# Side-chain replacements in a nanobody against a CRISPR-associated protein

The target was a CRISPR-associated protein from Bacteroidota, or possibly one domain of it: MLLNLSNHPSANWSAEQTNAACNRWGGVEDLPFPQIPPTWTTDEVELLAEQYVVKIRQLNPLAVHLMGELTFCFSLVAKLQQIGISCVASTTQRNTIDNPDGTKIASFRFVLFRHFAELYPR

The starting binder was a 117-residue nanobody: QWQLVESGGGLVQAGGSLRLSCTASGFTVSTALMGWYRQTAGNEREWVAYINRYGSTYYADSVKGRFTISRDNAKNTVYLQMNSLKPEDTAVYYCAAQIPRVSHRSWGQGTPVTVSS

Modelled complex:
Amino acid sequence: MLLNLSNHPSANWSAEQTNAACNRWGGVEDLPFPQIPPTWTTDEVELLAEQYVVKIRQLNPLAVHLMGELTFCFSLVAKLQQIGISCVASTTQRNTIDNPDGTKIASFRFVLFRHFAELYPR
Amino acid sequence: QWQLVESGGGLVQAGGSLRLSCTASGFTVSTALMGWYRQTAGNEREWVAYINRYGSTYYADSVKGRFTISRDNAKNTVYLQMNSLKPEDTAVYYCAAQIPRVSHRSWGQGTPVTVSS
């Protein structure tokens, strides 16, 4: 299964995104993205990332979908890759819809899951 | 050793029903993520449904409201109840599992389903 570590619950994903995840990884489980206080130091972020490595190993995902606060995501990707767990992000196409009243609405369409670059060659 | 064996495929008329079975050996189905896939000639396997280890069920939009995945722990078996079948449901149906602590998915041999118009 794909472990969804983001603030977008998989129940709210488009059919295209759900099918892509289920076809590649057999299913989706949600793990809510943690609050990362803006006052935290690097060491506090690193400690939380270590705690999440332990949680994620116990869930035994085939890959982890990461969308959220950059310093935590970078730290966690590095740690998960060190133990051989693949990490992905989702990509979207932004479309702008012009209303008759002159206002604009942005919409976003799922395109693909993209792997994070490998930091530790196999 | 673990194994997945599908059964219950066959020929059925449109609007009819079939129940597919997937019996596991070597592991307990309630500890795994269990799913159904289907494949037509010349195409990739497509996801149909899955049941997670907590018993929650999920379906592809093309089968929602018509198909039901379920689990019988006493028989170590997962089912796909297929109702209101359409010719578009014609495919080979595969059972798949992700077993705890295994870094890959495991597949059955497939069971063919033909829906005639």

The site combined a helical stretch of the target (T18, N19 and C22 to W25), the following loop and strand (G26 to E29), M1, and the segment from L59 to L62. The nanobody met it with all three CDR loops and framework residues Y37 and W47. Numbering is sequential along each chain and follows no antibody scheme.

Every binding outcome here rests on computed assessments of predicted structures, with nothing measured. Each variant was compared with its parent sequence, the best design up to that point.

## 1. V to K at position 102

Binder V102, in CDR3, only grazed target N60 and L62. The predicted binding call for replacing it with K was a large loss.

The variant could not be placed reliably on the target and was set aside. Lysine's length or charge may suit this spot poorly.

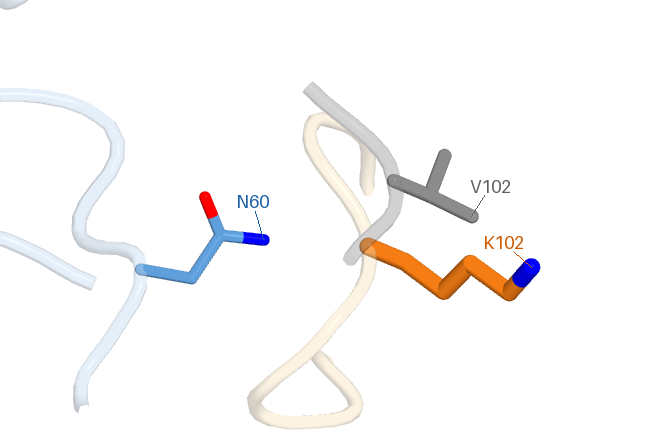
V to K at binder position 102 beside target N60, with the old side chain gray, the new one orange and the target blue. The close-ups each come from a single predicted structure, whose polar contacts are dashed; the text counts only contacts that most of the models share.

## 2. R to G at position 101

Binder R101, also in CDR3, made marginal contact with target N60. With G in its place, binding would probably be improved.

G101 touched target N60 just as lightly, so the contacts did not explain the gain. Glycine may have let the loop bend more comfortably. This variant became the parent sequence.

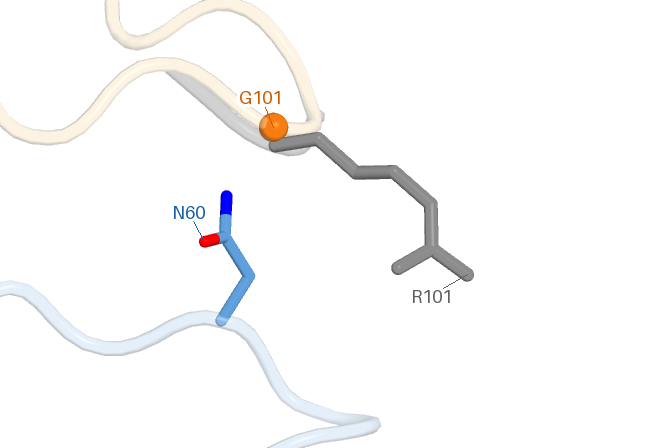
R to G at binder position 101 beside target N60.

## 3. Y to F at position 50

Consider Y to F at position 50, in CDR2, where the tyrosine rested against target C22 and G27 and hydrogen-bonded to the backbone of V28. Relative to the parent sequence, predicted affinity was sharply lowered.

No dependable binding geometry emerged, and Y50 stayed. Phenylalanine lacks only the hydroxyl, which suggests that the hydrogen bond mattered.

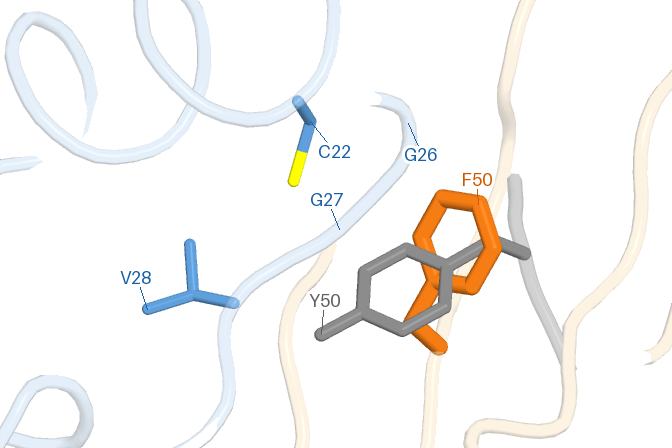
Y to F at binder position 50 with target C22, G26, G27 and V28.

## 4. R to V at position 53

Binder R53, in CDR2, formed a salt bridge with target E29. The computed call for V at this position was a large loss of binding.

The modelled complex became uncertain, plausibly because a short, uncharged valine cannot pair with a carboxylate. R53 was retained.

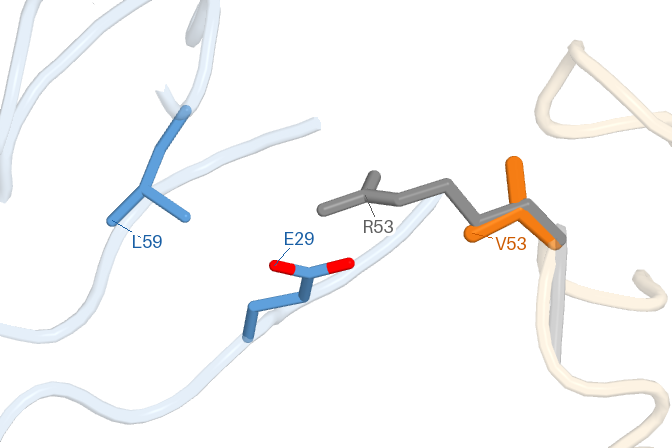
R to V at binder position 53, overlaid on the parent's pose, with target E29 and L59.

## 5. L to Y at position 33

Binder L33, in CDR1, lay against target M1 and G26. If it were replaced with Y, binding would probably be severely compromised.

The prediction was too uncertain to assign new contacts. The larger ring may not fit so close to the target backbone, and the parent sequence kept L33.

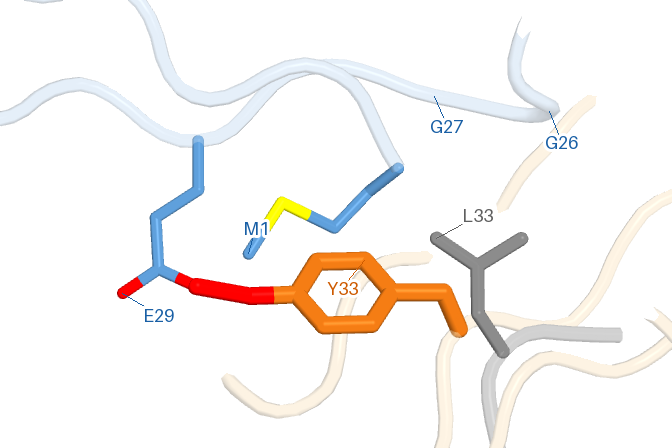
L to Y at binder position 33 with target M1, G26, G27 and E29.

## 6. L to Y at position 33 and Q to N at position 98

This variant paired Y in place of binder L33, the neighbour of target M1 and G26, with N in place of Q98. That CDR3 glutamine hydrogen-bonded to the target backbone at M1 and N60 and leaned on L62. Modelled affinity was greatly lowered.

The pair gave no trustworthy complex and was dropped. Since Y33 alone had already been very costly, the effect of N98 could not be separated.

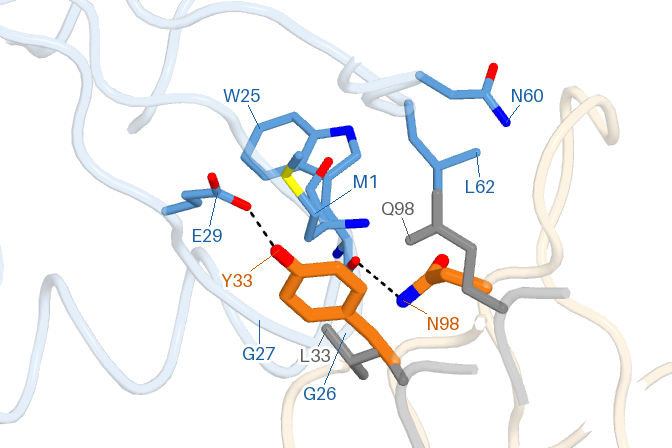
L to Y at binder position 33 and Q to N at 98, with target residues including M1, G26, N60 and L62.

## 7. Q to Y at position 98

Here binder Q98 alone, which bridged the backbones of target M1 and N60, was replaced with Y. The predicted binding call was a large loss.

The nanobody's placement was unclear, and Q98 stayed. A bulky ring probably cannot reproduce the hydrogen-bonding geometry of glutamine's amide.

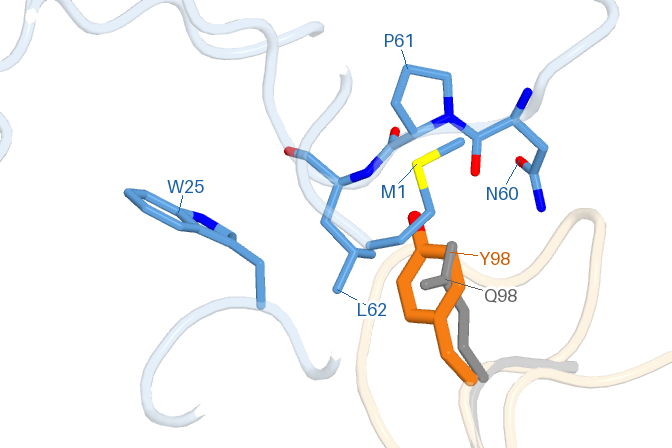
Q to Y at binder position 98, overlaid on the parent's pose, with target M1, W25, N60, P61 and L62.

## 8. Y to F at position 50 and Q to N at position 98

Binder Y50 bonded to the target backbone at V28, and binder Q98 did so at M1 and N60. With F and N in their respective places, binding would be expected to suffer badly.

No reliable arrangement was found, and neither replacement was kept. F50 alone could account for the loss, leaving the shorter amide at 98 unresolved.

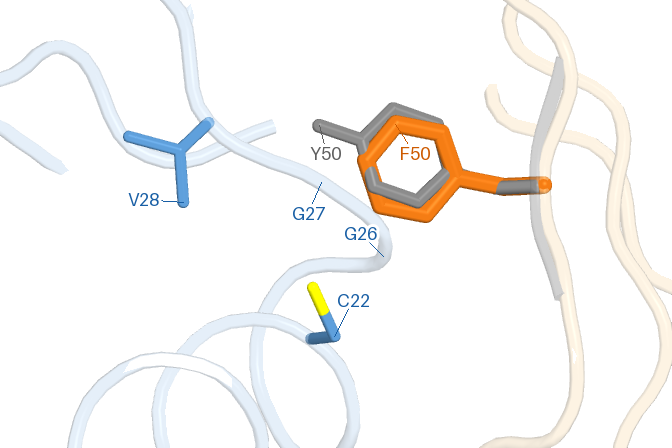
Y to F at binder position 50, overlaid on the parent's pose, with target C22, G26, G27 and V28.

## 9. H to F at position 104

Consider H to F at position 104, where the CDR3 histidine brushed target L62. Relative to the parent sequence, predicted affinity was lowered.

F104 also only brushed target L62, while binder V102 gained a backbone hydrogen bond to target N60. These contacts did not explain the decline. H104 was retained.

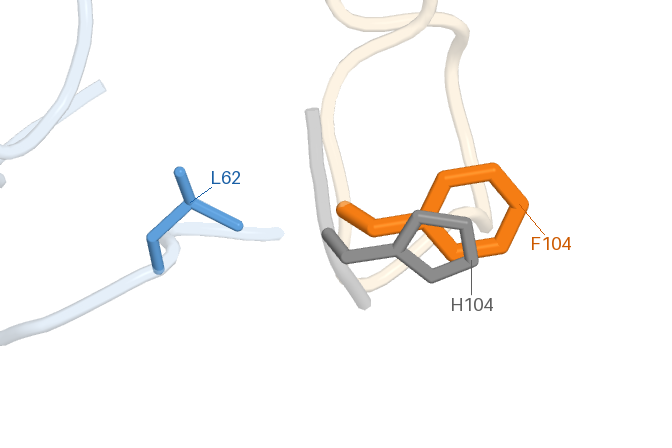
H to F at binder position 104 beside target L62.

## 10. V to S at position 102 and R to M at position 105

Binder V102 lightly touched target N60 and L62. Binder R105, also in CDR3, hydrogen-bonded to the backbones of target N23 and R24 and lay across W25, G26 and L62. The computed binding call for S102 and M105 together was a gain.

S102 made a backbone hydrogen bond to target N60. M105 rested on target G26 and L62 without arginine's hydrogen bonds. A small polar residue at 102, an uncharged one at 105, or both may have helped. The pair entered the parent sequence.

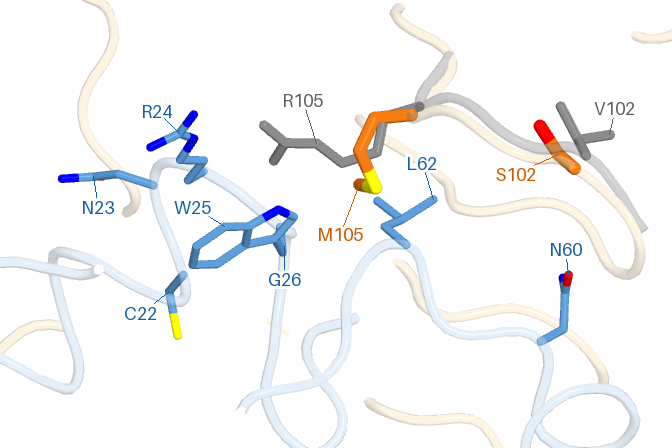
V to S at binder position 102 and R to M at 105, with target C22 to G26, N60 and L62.

## 11. S to N at position 102

Binder S102 now had a backbone hydrogen bond to target N60. If it were replaced with N, binding would probably be about the same.

N102 lost that bond and merely skimmed target N60 and L62, suggesting that the bond contributed little. The parent sequence kept S102.

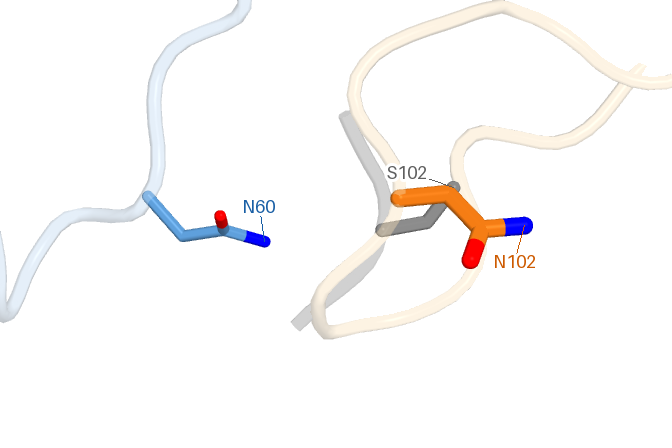
S to N at binder position 102 beside target N60.

## 12. P to L at position 100 and S to I at position 102

Consider L in place of binder P100, which grazed target N60, together with I in place of binder S102, which bonded to it. Predicted affinity fell steeply.

The complex could not be modelled with confidence, and both were discarded. Losing proline's rigidity or adding hydrophobic bulk may have disturbed CDR3, but neither replacement was tested alone.

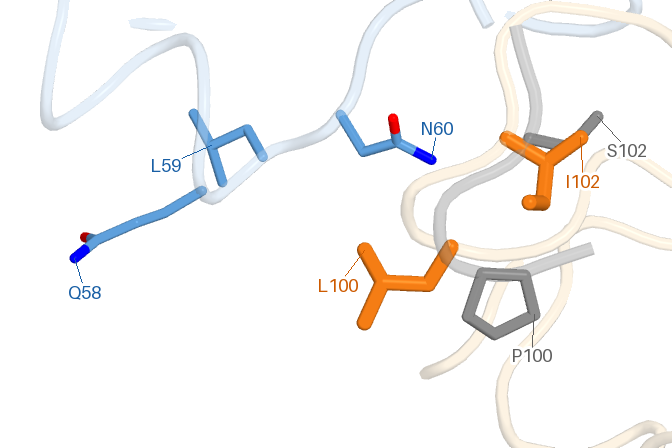
P to L at binder position 100 and S to I at 102, overlaid on the parent's pose, with target Q58, L59 and N60.

## 13. Y to I at position 50

Binder Y50 still contacted target C22 and G27 and bonded to the V28 backbone. The predicted binding call for I here was a large loss.

No new contacts could be trusted, and Y50 stayed. Isoleucine, like phenylalanine, has no hydroxyl, again pointing to the hydrogen bond as important.

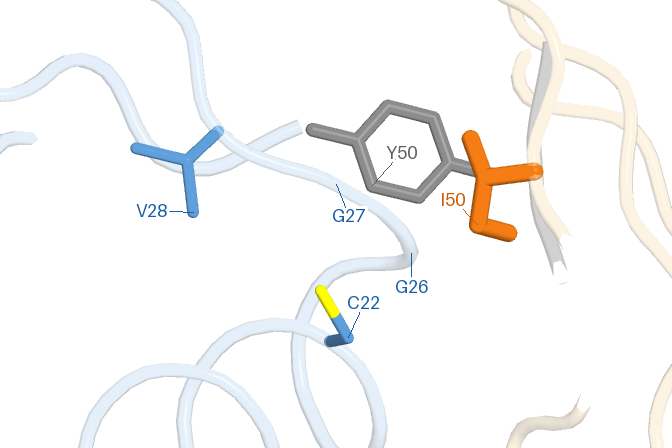
Y to I at binder position 50, overlaid on the parent's pose, with target C22, G26, G27 and V28.

## 14. Y to L at position 54

Binder Y54, in CDR2, had only glancing contact with target E29. With L there, binding would probably be heavily compromised.

The variant had no convincing placement and was dropped. So slight a contact did not explain so large a loss.

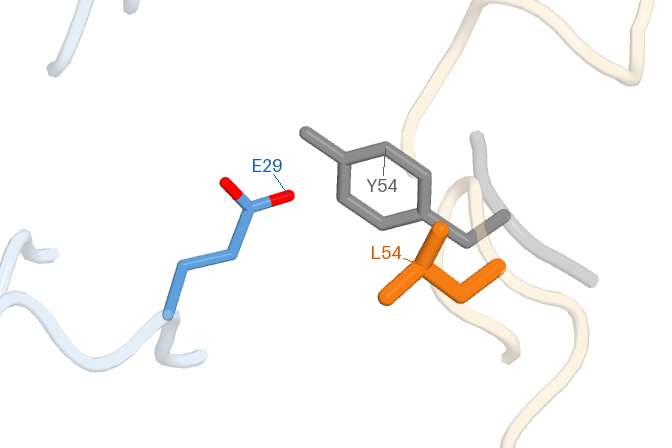
Y to L at binder position 54 beside target E29.

## 15. Y to K at position 54

Consider Y to K at position 54, which put a positive charge where the tyrosine had just reached target E29. Computed affinity was greatly lowered.

The geometry was too doubtful to establish a salt bridge, and Y54 was retained. With both L and K disfavored, the aromatic ring may support the shape of CDR2.

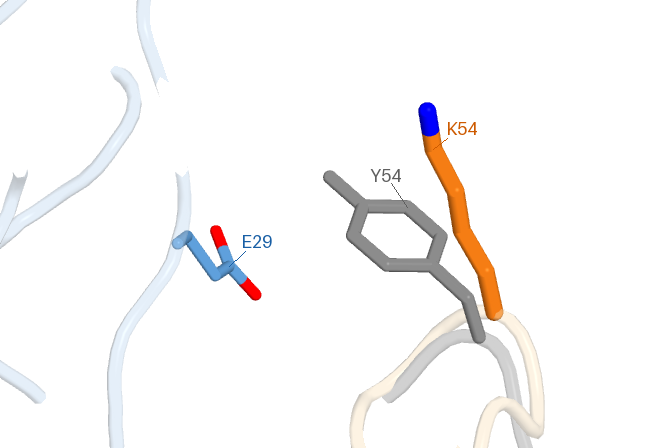
Y to K at binder position 54 beside target E29.

## 16. M to L at position 105

Binder M105 sat against target G26 and L62. The predicted binding call for replacing it with L was a gain.

L105 kept those contacts and also reached target W25. Its branched, less flexible side chain may fit this nonpolar patch more snugly. The replacement was carried forward.

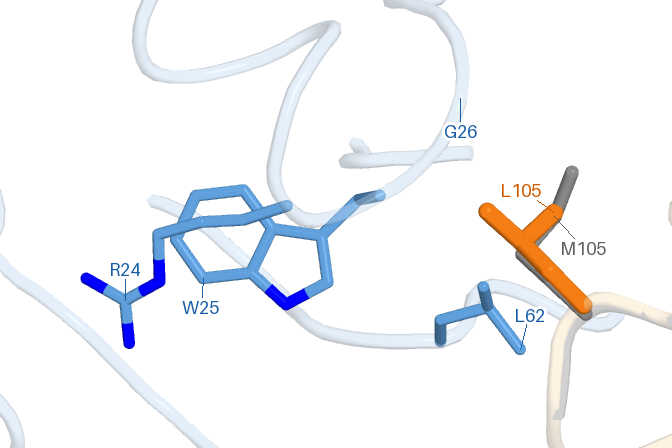
M to L at binder position 105 with target R24, W25, G26 and L62.

## The resulting design

The best design overall carried G101, S102 and L105: QWQLVESGGGLVQAGGSLRLSCTASGFTVSTALMGWYRQTAGNEREWVAYINRYGSTYYADSVKGRFTISRDNAKNTVYLQMNSLKPEDTAVYYCAAQIPGSSHLSWGQGTPVTVSS

Its predicted binding was far better than that of the start, and its interface was modelled with confidence. Binder R53 now also hydrogen-bonded to the backbone of target L59.

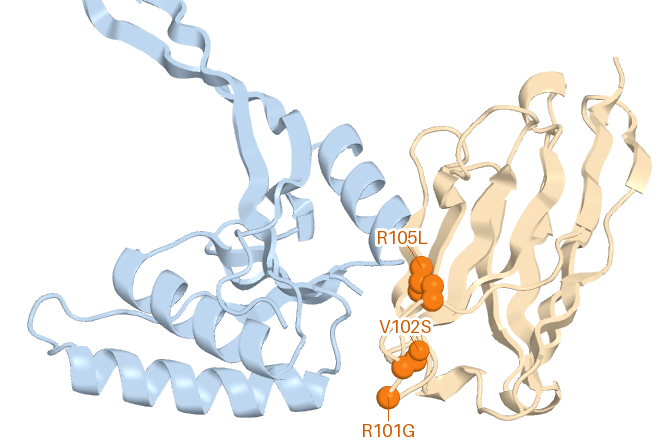
The whole final complex, with the target pale blue, the binder pale orange and side chains that differ from the start as orange spheres.

## What this target wants from a binder

The predictions favor polar groups that meet the target's exposed backbone: binder Y50 at target V28, and binder Q98 at target M1 and N60. They also favor binder R53 opposite target E29, and leucines at binder positions 33 (on target M1 and G26) and 105 (on target W25, G26 and L62). Framework Y37 and W47 engaged the target helix but were never varied.

In the binder's CDR3, the predictions favor glycine at 101 and accept a small polar residue, S or N, at 102. They argue against tyrosine at 33 or 98, lysine at 102, phenylalanine at 104, and L100 combined with I102. They also disfavor giving up the hydroxyl at 50, the arginine at 53 or the tyrosine at 54, however little that last residue appears to touch the target.